Tuning a minibinder against cystatin J

The target is cystatin J from Cyanea capillata: LLPGGIRRMTDEEIQNDEILLTGVEFAVDKYNSDTNSRLIATNVISATVQVVAGFKYNALIELRPRLCVQDPKTKIATCPLRMNLPTKCSFTFLYQSWVPQKYSMLSTKCLRA

The starting minibinder is: NPGPDSAAARLLRRLLREAPSERQRRALARLIRRAIRRGGEPEDFERALRRYRLLYGQLAAEEAAR

Folding the sequences together gives this model.
């Protein structure tokens, strides 16, 4: 309950925070649109939350091309790592329940494998 | 009681049977229970599958590559 304080989320909180997880989907969709990419989040490595006017999240996300996350039954690897795509991105986004769009992107920082 | 057998629900049940760790097994069970509590419609299980892949998809992709 520290207004303005940044709090690191536990793994349990990450798994259960629908506002965060919906926000991660928003962030990846926006990144894909902005960069003409087709990536999907495959792990939330860590996340923080800050109470502001709303909730400000930072999430460190592992990413793969969408084609790499196939039905596990096939067991065929179709994910060439040499595509030089980002494998991790740190997304910062704001959630405000009273705003019609709810989410806005504040920052994107991505690393390649 | 037995709802429609959506593709997402079938895949979630298989992932639960084949989960490589107790942590992933518990997470899958929780996601399935939440989908049922929300109504058990196909879109509830599709959301559960998206959440599982978001949280554990890296491990599933790596296992599929082996």
């Amino acid at each position: 309950l520290l207004p303005g304080g940044i709090r690191r989320m536990t793994d349990e909180e990450i798994q259960n925070d629908e506002i965060l997880l919906t926000g991660v989907e928003f962030a990846v969709d926006k990144y894909n649109s902005d960069t003409n990419s087709r990536l999907i989040a495959t792990n939330v490595i860590s996340a923080t939350v800050q109470v502001v006017a709303g909730f400000k999240y930072n999430a460190l996300i592992e990413l793969r091309p969408r084609l790499c996350v196939q039905d596990p039954k096939t067991k065929i690897a179709t994910c060439p790592l040499r595509m030089n795509l980002p494998t991790k991105c740190s997304f910062t986004f704001l959630y405000q329940s009273w705003v019609p769009q709810k989410y806005s992107m504040l920052s994107t920082k991505c690393l390649r494998a | 009681n037995p709802g429609p057998d959506s593709a997402a629900a079938r895949l979630l049940r298989r992932l639960l049977r084949e989960a490589p760790s107790e942590r992933q097994r518990r997470a899958l069970a929780r996601l399935i229970r939440r989908a049922i509590r929300r109504g058990g419609e196909p879109e509830d299980f599709e959301r559960a599958l998206r959440r599982y892949r978001l949280l554990y998809g890296q491990l599933a992709a790596e296992e599929a590559a082996r």

All structures and outcomes here come from computational predictions and assessment of the modelled interface, not from measurements.

1. What does Q58D do in the binder's third helix? Result: It is predicted to be neutral, and the starting design stays. Aspartate keeps the backbone hydrogen bond with target T42, but gives up glutamine's other hydrogen bonds to target T42 and R64 and sets a negative charge near target E62. New contacts, including binder L11 with target K73 and binder R34 with target N16, may offset those costs.

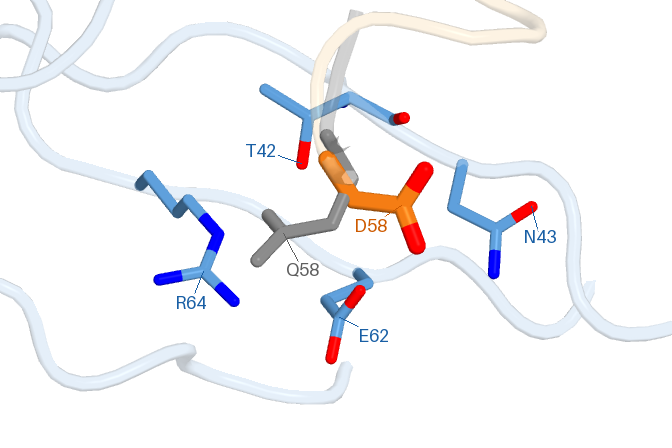
Q58D, with the old side chain in gray, the new one in orange, and target T42, N43, E62 and R64 in blue. Each close-up shows one of several predicted models, with close polar atoms joined by dashes; some don't hold up in repeat predictions, and the text doesn't count them.

2. How does G57H, one position earlier, fare? Result: This candidate ranks worse and is dropped. Binder G57 forms a backbone-to-backbone hydrogen bond with target T42, whereas the histidine version cannot be placed reliably on the target. Such a close approach of two backbones may depend on glycine's small size or flexibility.

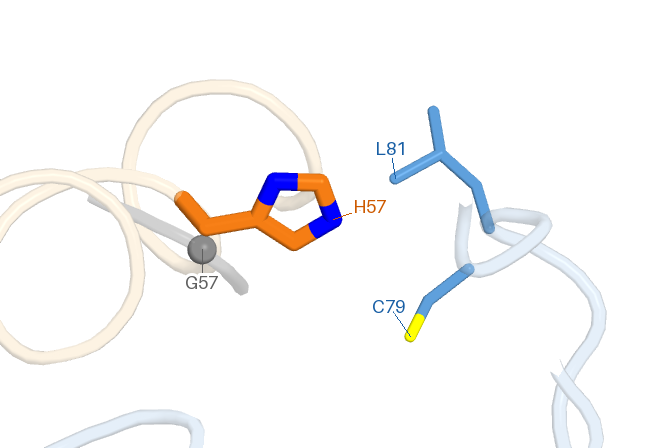
G57H with target C79 and L81, the old binder overlaid on the new pose.

3. What happens with L55S, also in helix 3? Result: Computed binding goes down sharply, so leucine stays. Binder L55 rests against target Q15, and with serine the model finds no convincing arrangement for the complex. A small polar side chain probably cannot supply the packing that leucine offers.

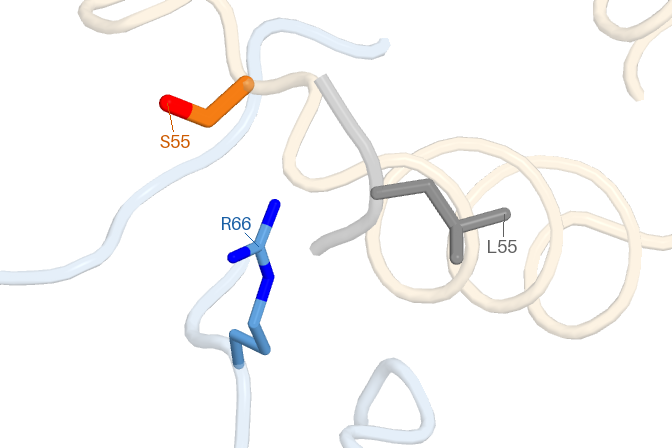
L55S with target R66, the old binder overlaid on the new pose.

4. What about R23K/R51H, which changes helices 2 and 3 together? Result: The pair outperforms the starting design in silico and becomes the best design so far. Binder R51 has salt bridges to target E18 and E25, a hydrogen bond to T22 and contact with L21. Histidine instead lies against target L21 and E25 and hydrogen-bonds to E25. Binder K23 grazes target Q15, where R23 has no lasting contact, and binder Q58 loses its hydrogen bond to target R64. A compact ring may suit this target helix better than a long charged chain, but this candidate cannot separate the two mutations.

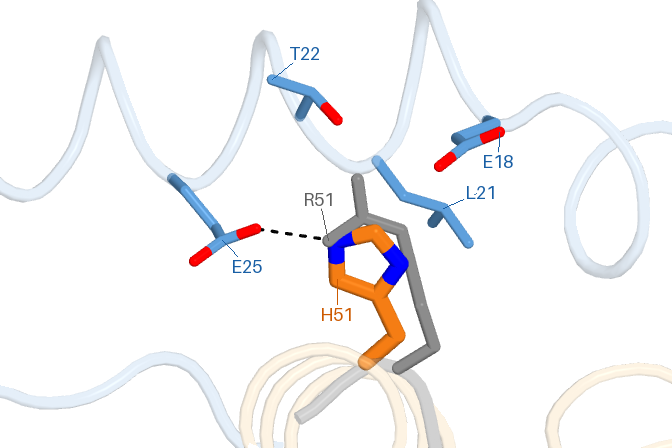
R51H beside target E18, L21, T22 and E25.

5. How does helix 3 respond to L54W/G57S? Result: The candidate ranks far worse and is set aside. In the best design so far, binder L54 nestles against target V24 and V44, while the backbones of binder L54 and G57 bond to those of target N43 and T42. The mutant has no dependable docking position. Both replacements add bulk and could crowd this backbone pairing, though neither can be singled out.

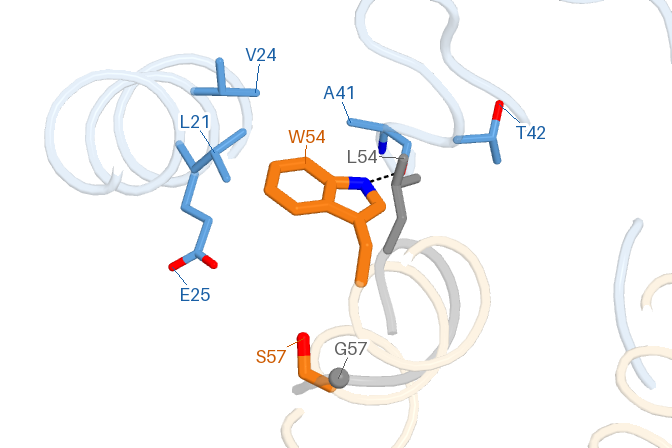
L54W/G57S with target L21, V24, E25, A41 and T42, the old binder overlaid on the new pose.

6. What comes of R14E/G57R, in helices 1 and 3? Result: The pair is predicted to diminish binding greatly, and neither mutation is kept. Binder R14 sits near the like-charged target K75, so glutamate might be expected to ease a repulsion. Yet the complex is no longer modelled with confidence. Losing the glycine that bonds to target T42 is a plausible cause, given candidate 2, but R14E may also contribute.

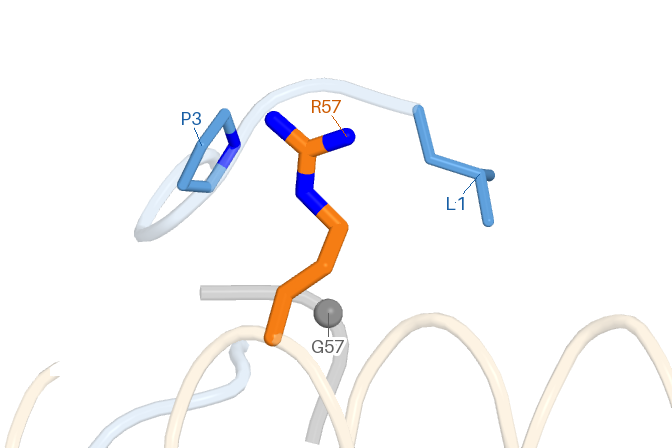
G57R with target L1 and P3, the old binder overlaid on the new pose.

7. What is the effect of A27V in helix 2? Result: Computed binding is essentially unchanged, and alanine is retained. Binder A27 has no consistent partner, while valine reaches target Q15 and the binder shifts position. A small nonpolar contact with a polar residue may simply be worth little.

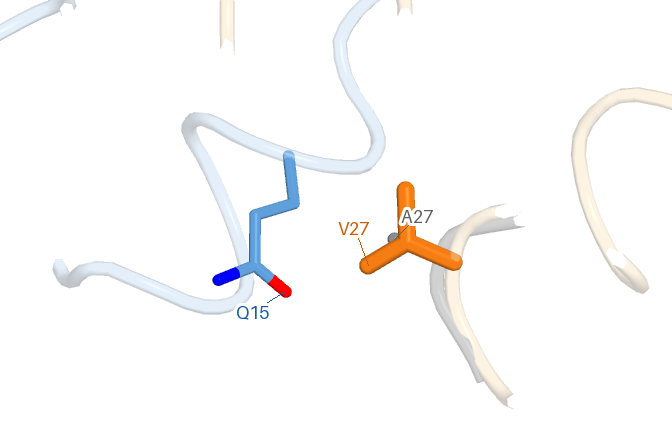
A27V beside target Q15.

8. Where does L55F rank? Result: It ranks far worse than the best design so far and is discarded. Binder L55 now touches both target Q15 and L21, and phenylalanine leaves the binder's placement uncertain. Together with L55S, this suggests that size and shape matter as well as hydrophobicity: serine may be too small and polar, and an aromatic ring too bulky or rigid.

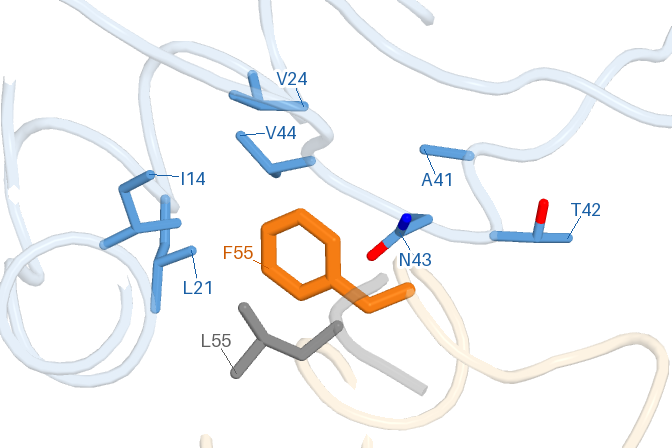
L55F with target I14, L21, V24 and A41 through V44.

9. And Y56F, next door in helix 3? Result: The mutation is predicted to be beneficial and joins R23K/R51H in the best design so far. Tyrosine and phenylalanine both only brush target Q15 and T42, so the local contacts do not explain the gain. With the hydroxyl gone, the binder repositions and its R30 gains a hydrogen bond to target Q15, suggesting an indirect benefit.

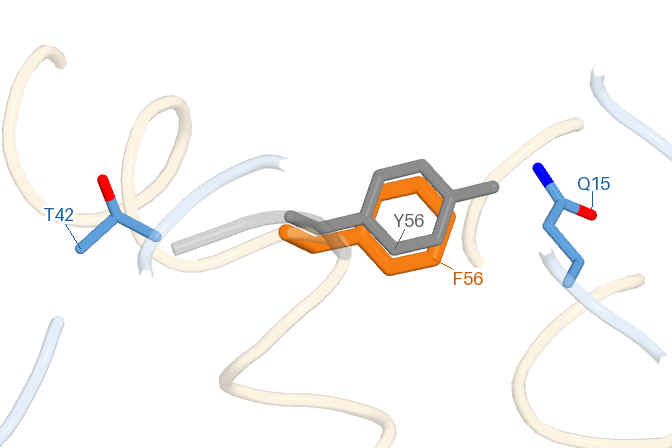
Y56F beside target Q15 and T42.

10. What does L54Y do in the same helix? Result: It underperforms badly in silico, and leucine remains. Binder L54 fits against a nonpolar patch of target L21, V24 and A41. Tyrosine keeps target A41 and the backbone bond to N43, but trades L21 and V24 for E25. The binder moves, gaining helix 1 contacts with target P72 and K73 while its R30 and Q58 lose hydrogen bonds to target Q15 and the T42 backbone, respectively. The patch seems to suit leucine better than a large aromatic ring, which also fits the candidate carrying L54W.

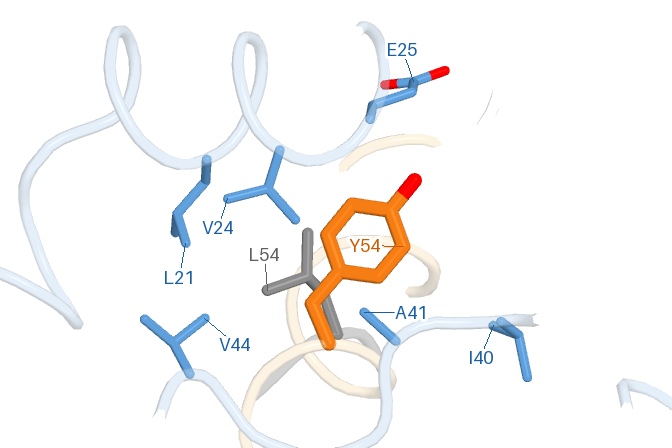
L54Y with target L21, V24, E25, I40, A41 and V44.

11. How does R34Q/H51R, in helices 2 and 3, compare? Result: Computed binding goes down, and the pair is not carried forward. Binder R34 hydrogen-bonds to the backbone of target N16 and leans on E18, whereas glutamine only skims N16. Binder R51 recovers its salt bridges to target E18 and E25 and its hydrogen bond to T22. As the binder shifts, helix 1 picks up target P72 and K73, but binder L55 parts from target L21. From this candidate alone, either mutation could be responsible.

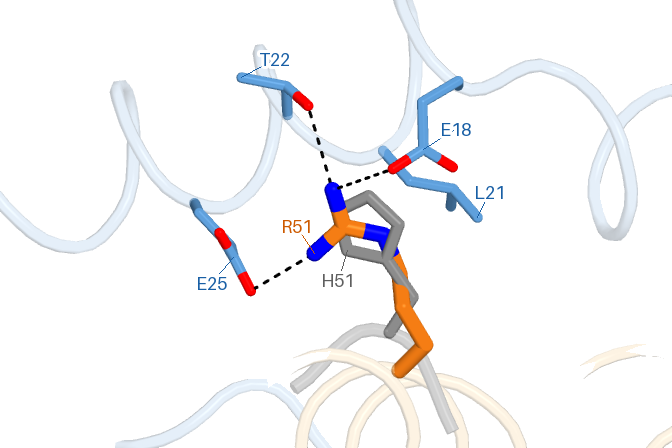
H51R, from R34Q/H51R, beside target E18, L21, T22 and E25.

12. What does H51R do alone? Result: It is predicted to be strongly deleterious, so histidine stays. Both side chains touch target L21, and arginine replaces histidine's hydrogen bond to E25 with salt bridges to E18 and E25 and a hydrogen bond to T22. The binder shifts, bringing its own R14 and E18 near target K75, and binder L55 again loses target L21. Accommodating arginine may cost more in packing than the salt bridges repay. This points to histidine as a contributor in candidate 4, and suggests that R34Q, if anything, softens the loss in candidate 11.

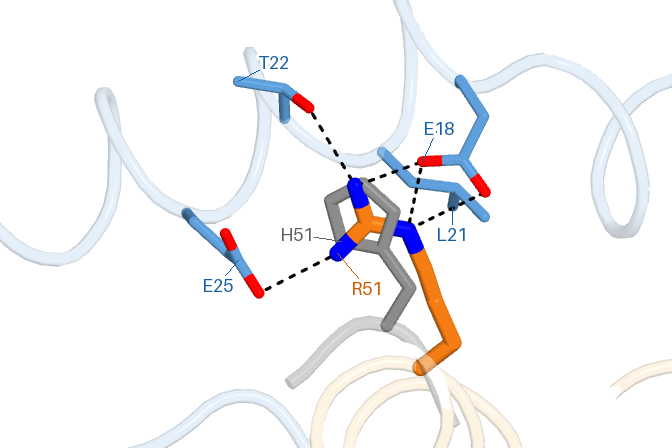
H51R alone beside target E18, L21, T22 and E25.

13. What follows from R50K/H51S in helix 3? Result: Computed binding falls steeply, and both mutations are left behind. Binder R50 forms a salt bridge with target E25, while binder H51 hydrogen-bonds to that same glutamate and touches target L21. With lysine and serine, no trustworthy binding mode emerges. Lysine preserves the charge, so the missing ring or arginine's particular geometry may matter, but their effects cannot be separated.

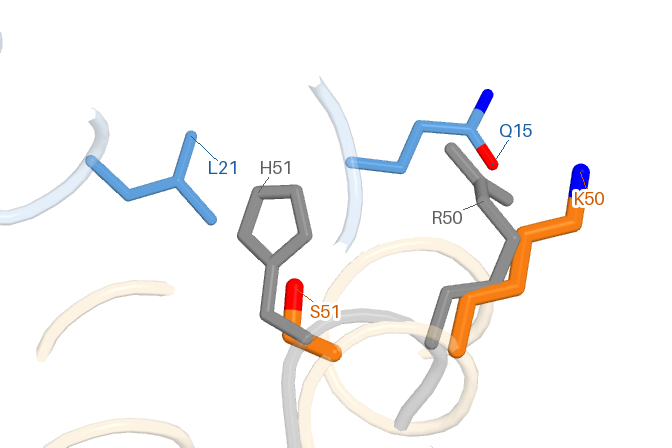
R50K/H51S with target Q15 and L21, the old binder overlaid on the new pose.

14. How does Q58R fare in helix 3? Result: It ranks better and is kept. Glutamine lies against target T42 and E62, with a backbone bond to T42. Arginine takes different target partners, forming a salt bridge with D11, resting against D11 and I14, and hydrogen-bonding to the backbone of V44 and I45, while its own backbone bonds to N43. In the shifted complex, binder F56 meets target I76 and binder R30 loses its hydrogen bond to target Q15. Arginine's reach and positive charge probably suit this acidic, backbone-lined site in a way that glutamine and aspartate do not.

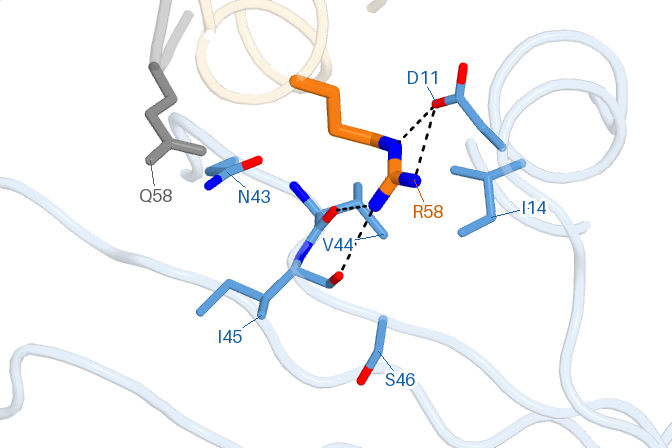
Q58R with target D11, I14 and N43 through S46, the old binder overlaid on the new pose.

The best design overall carries R23K/R51H/Y56F/Q58R, ranks far better than the start and has a confidently predicted interface. Its sequence is: NPGPDSAAARLLRRLLREAPSEKQRRALARLIRRAIRRGGEPEDFERALRHYRLLFGRLAAEEAAR

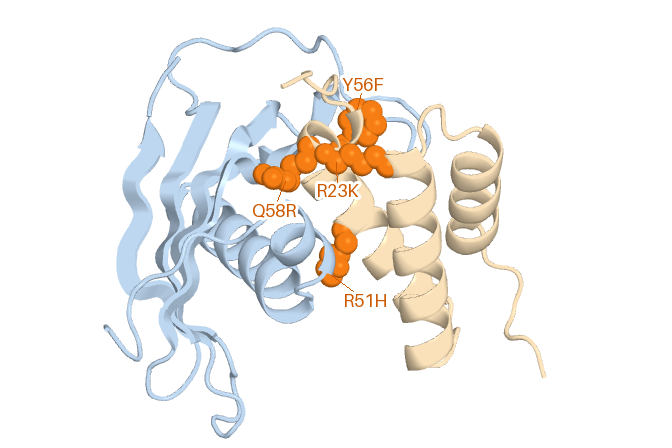
The final complex, with the target in pale blue, the binder in pale orange and side chains that differ from the start as orange spheres.

The predictions favor a binder whose third helix engages both the target's helical residues from D11 to E25 and its strand from A41 to I45. At binder position 51 they prefer histidine, against target L21 and E25, with binder R50 alongside to pair with E25. Leucines at binder positions 54 and 55 supply nonpolar packing, and glycine at 57 bonds to the strand's backbone. Phenylalanine is preferred to tyrosine at 56, and arginine at 58 links target D11 to the strand.

Around this core, binder K23, R34 and R38 offer positive charges to target D11 and E18, although their individual value is not isolated. The predictions argue against large aromatics at binder position 54, serine or phenylalanine at 55, replacing glycine at 57, and arginine at 51, despite its extra salt bridges.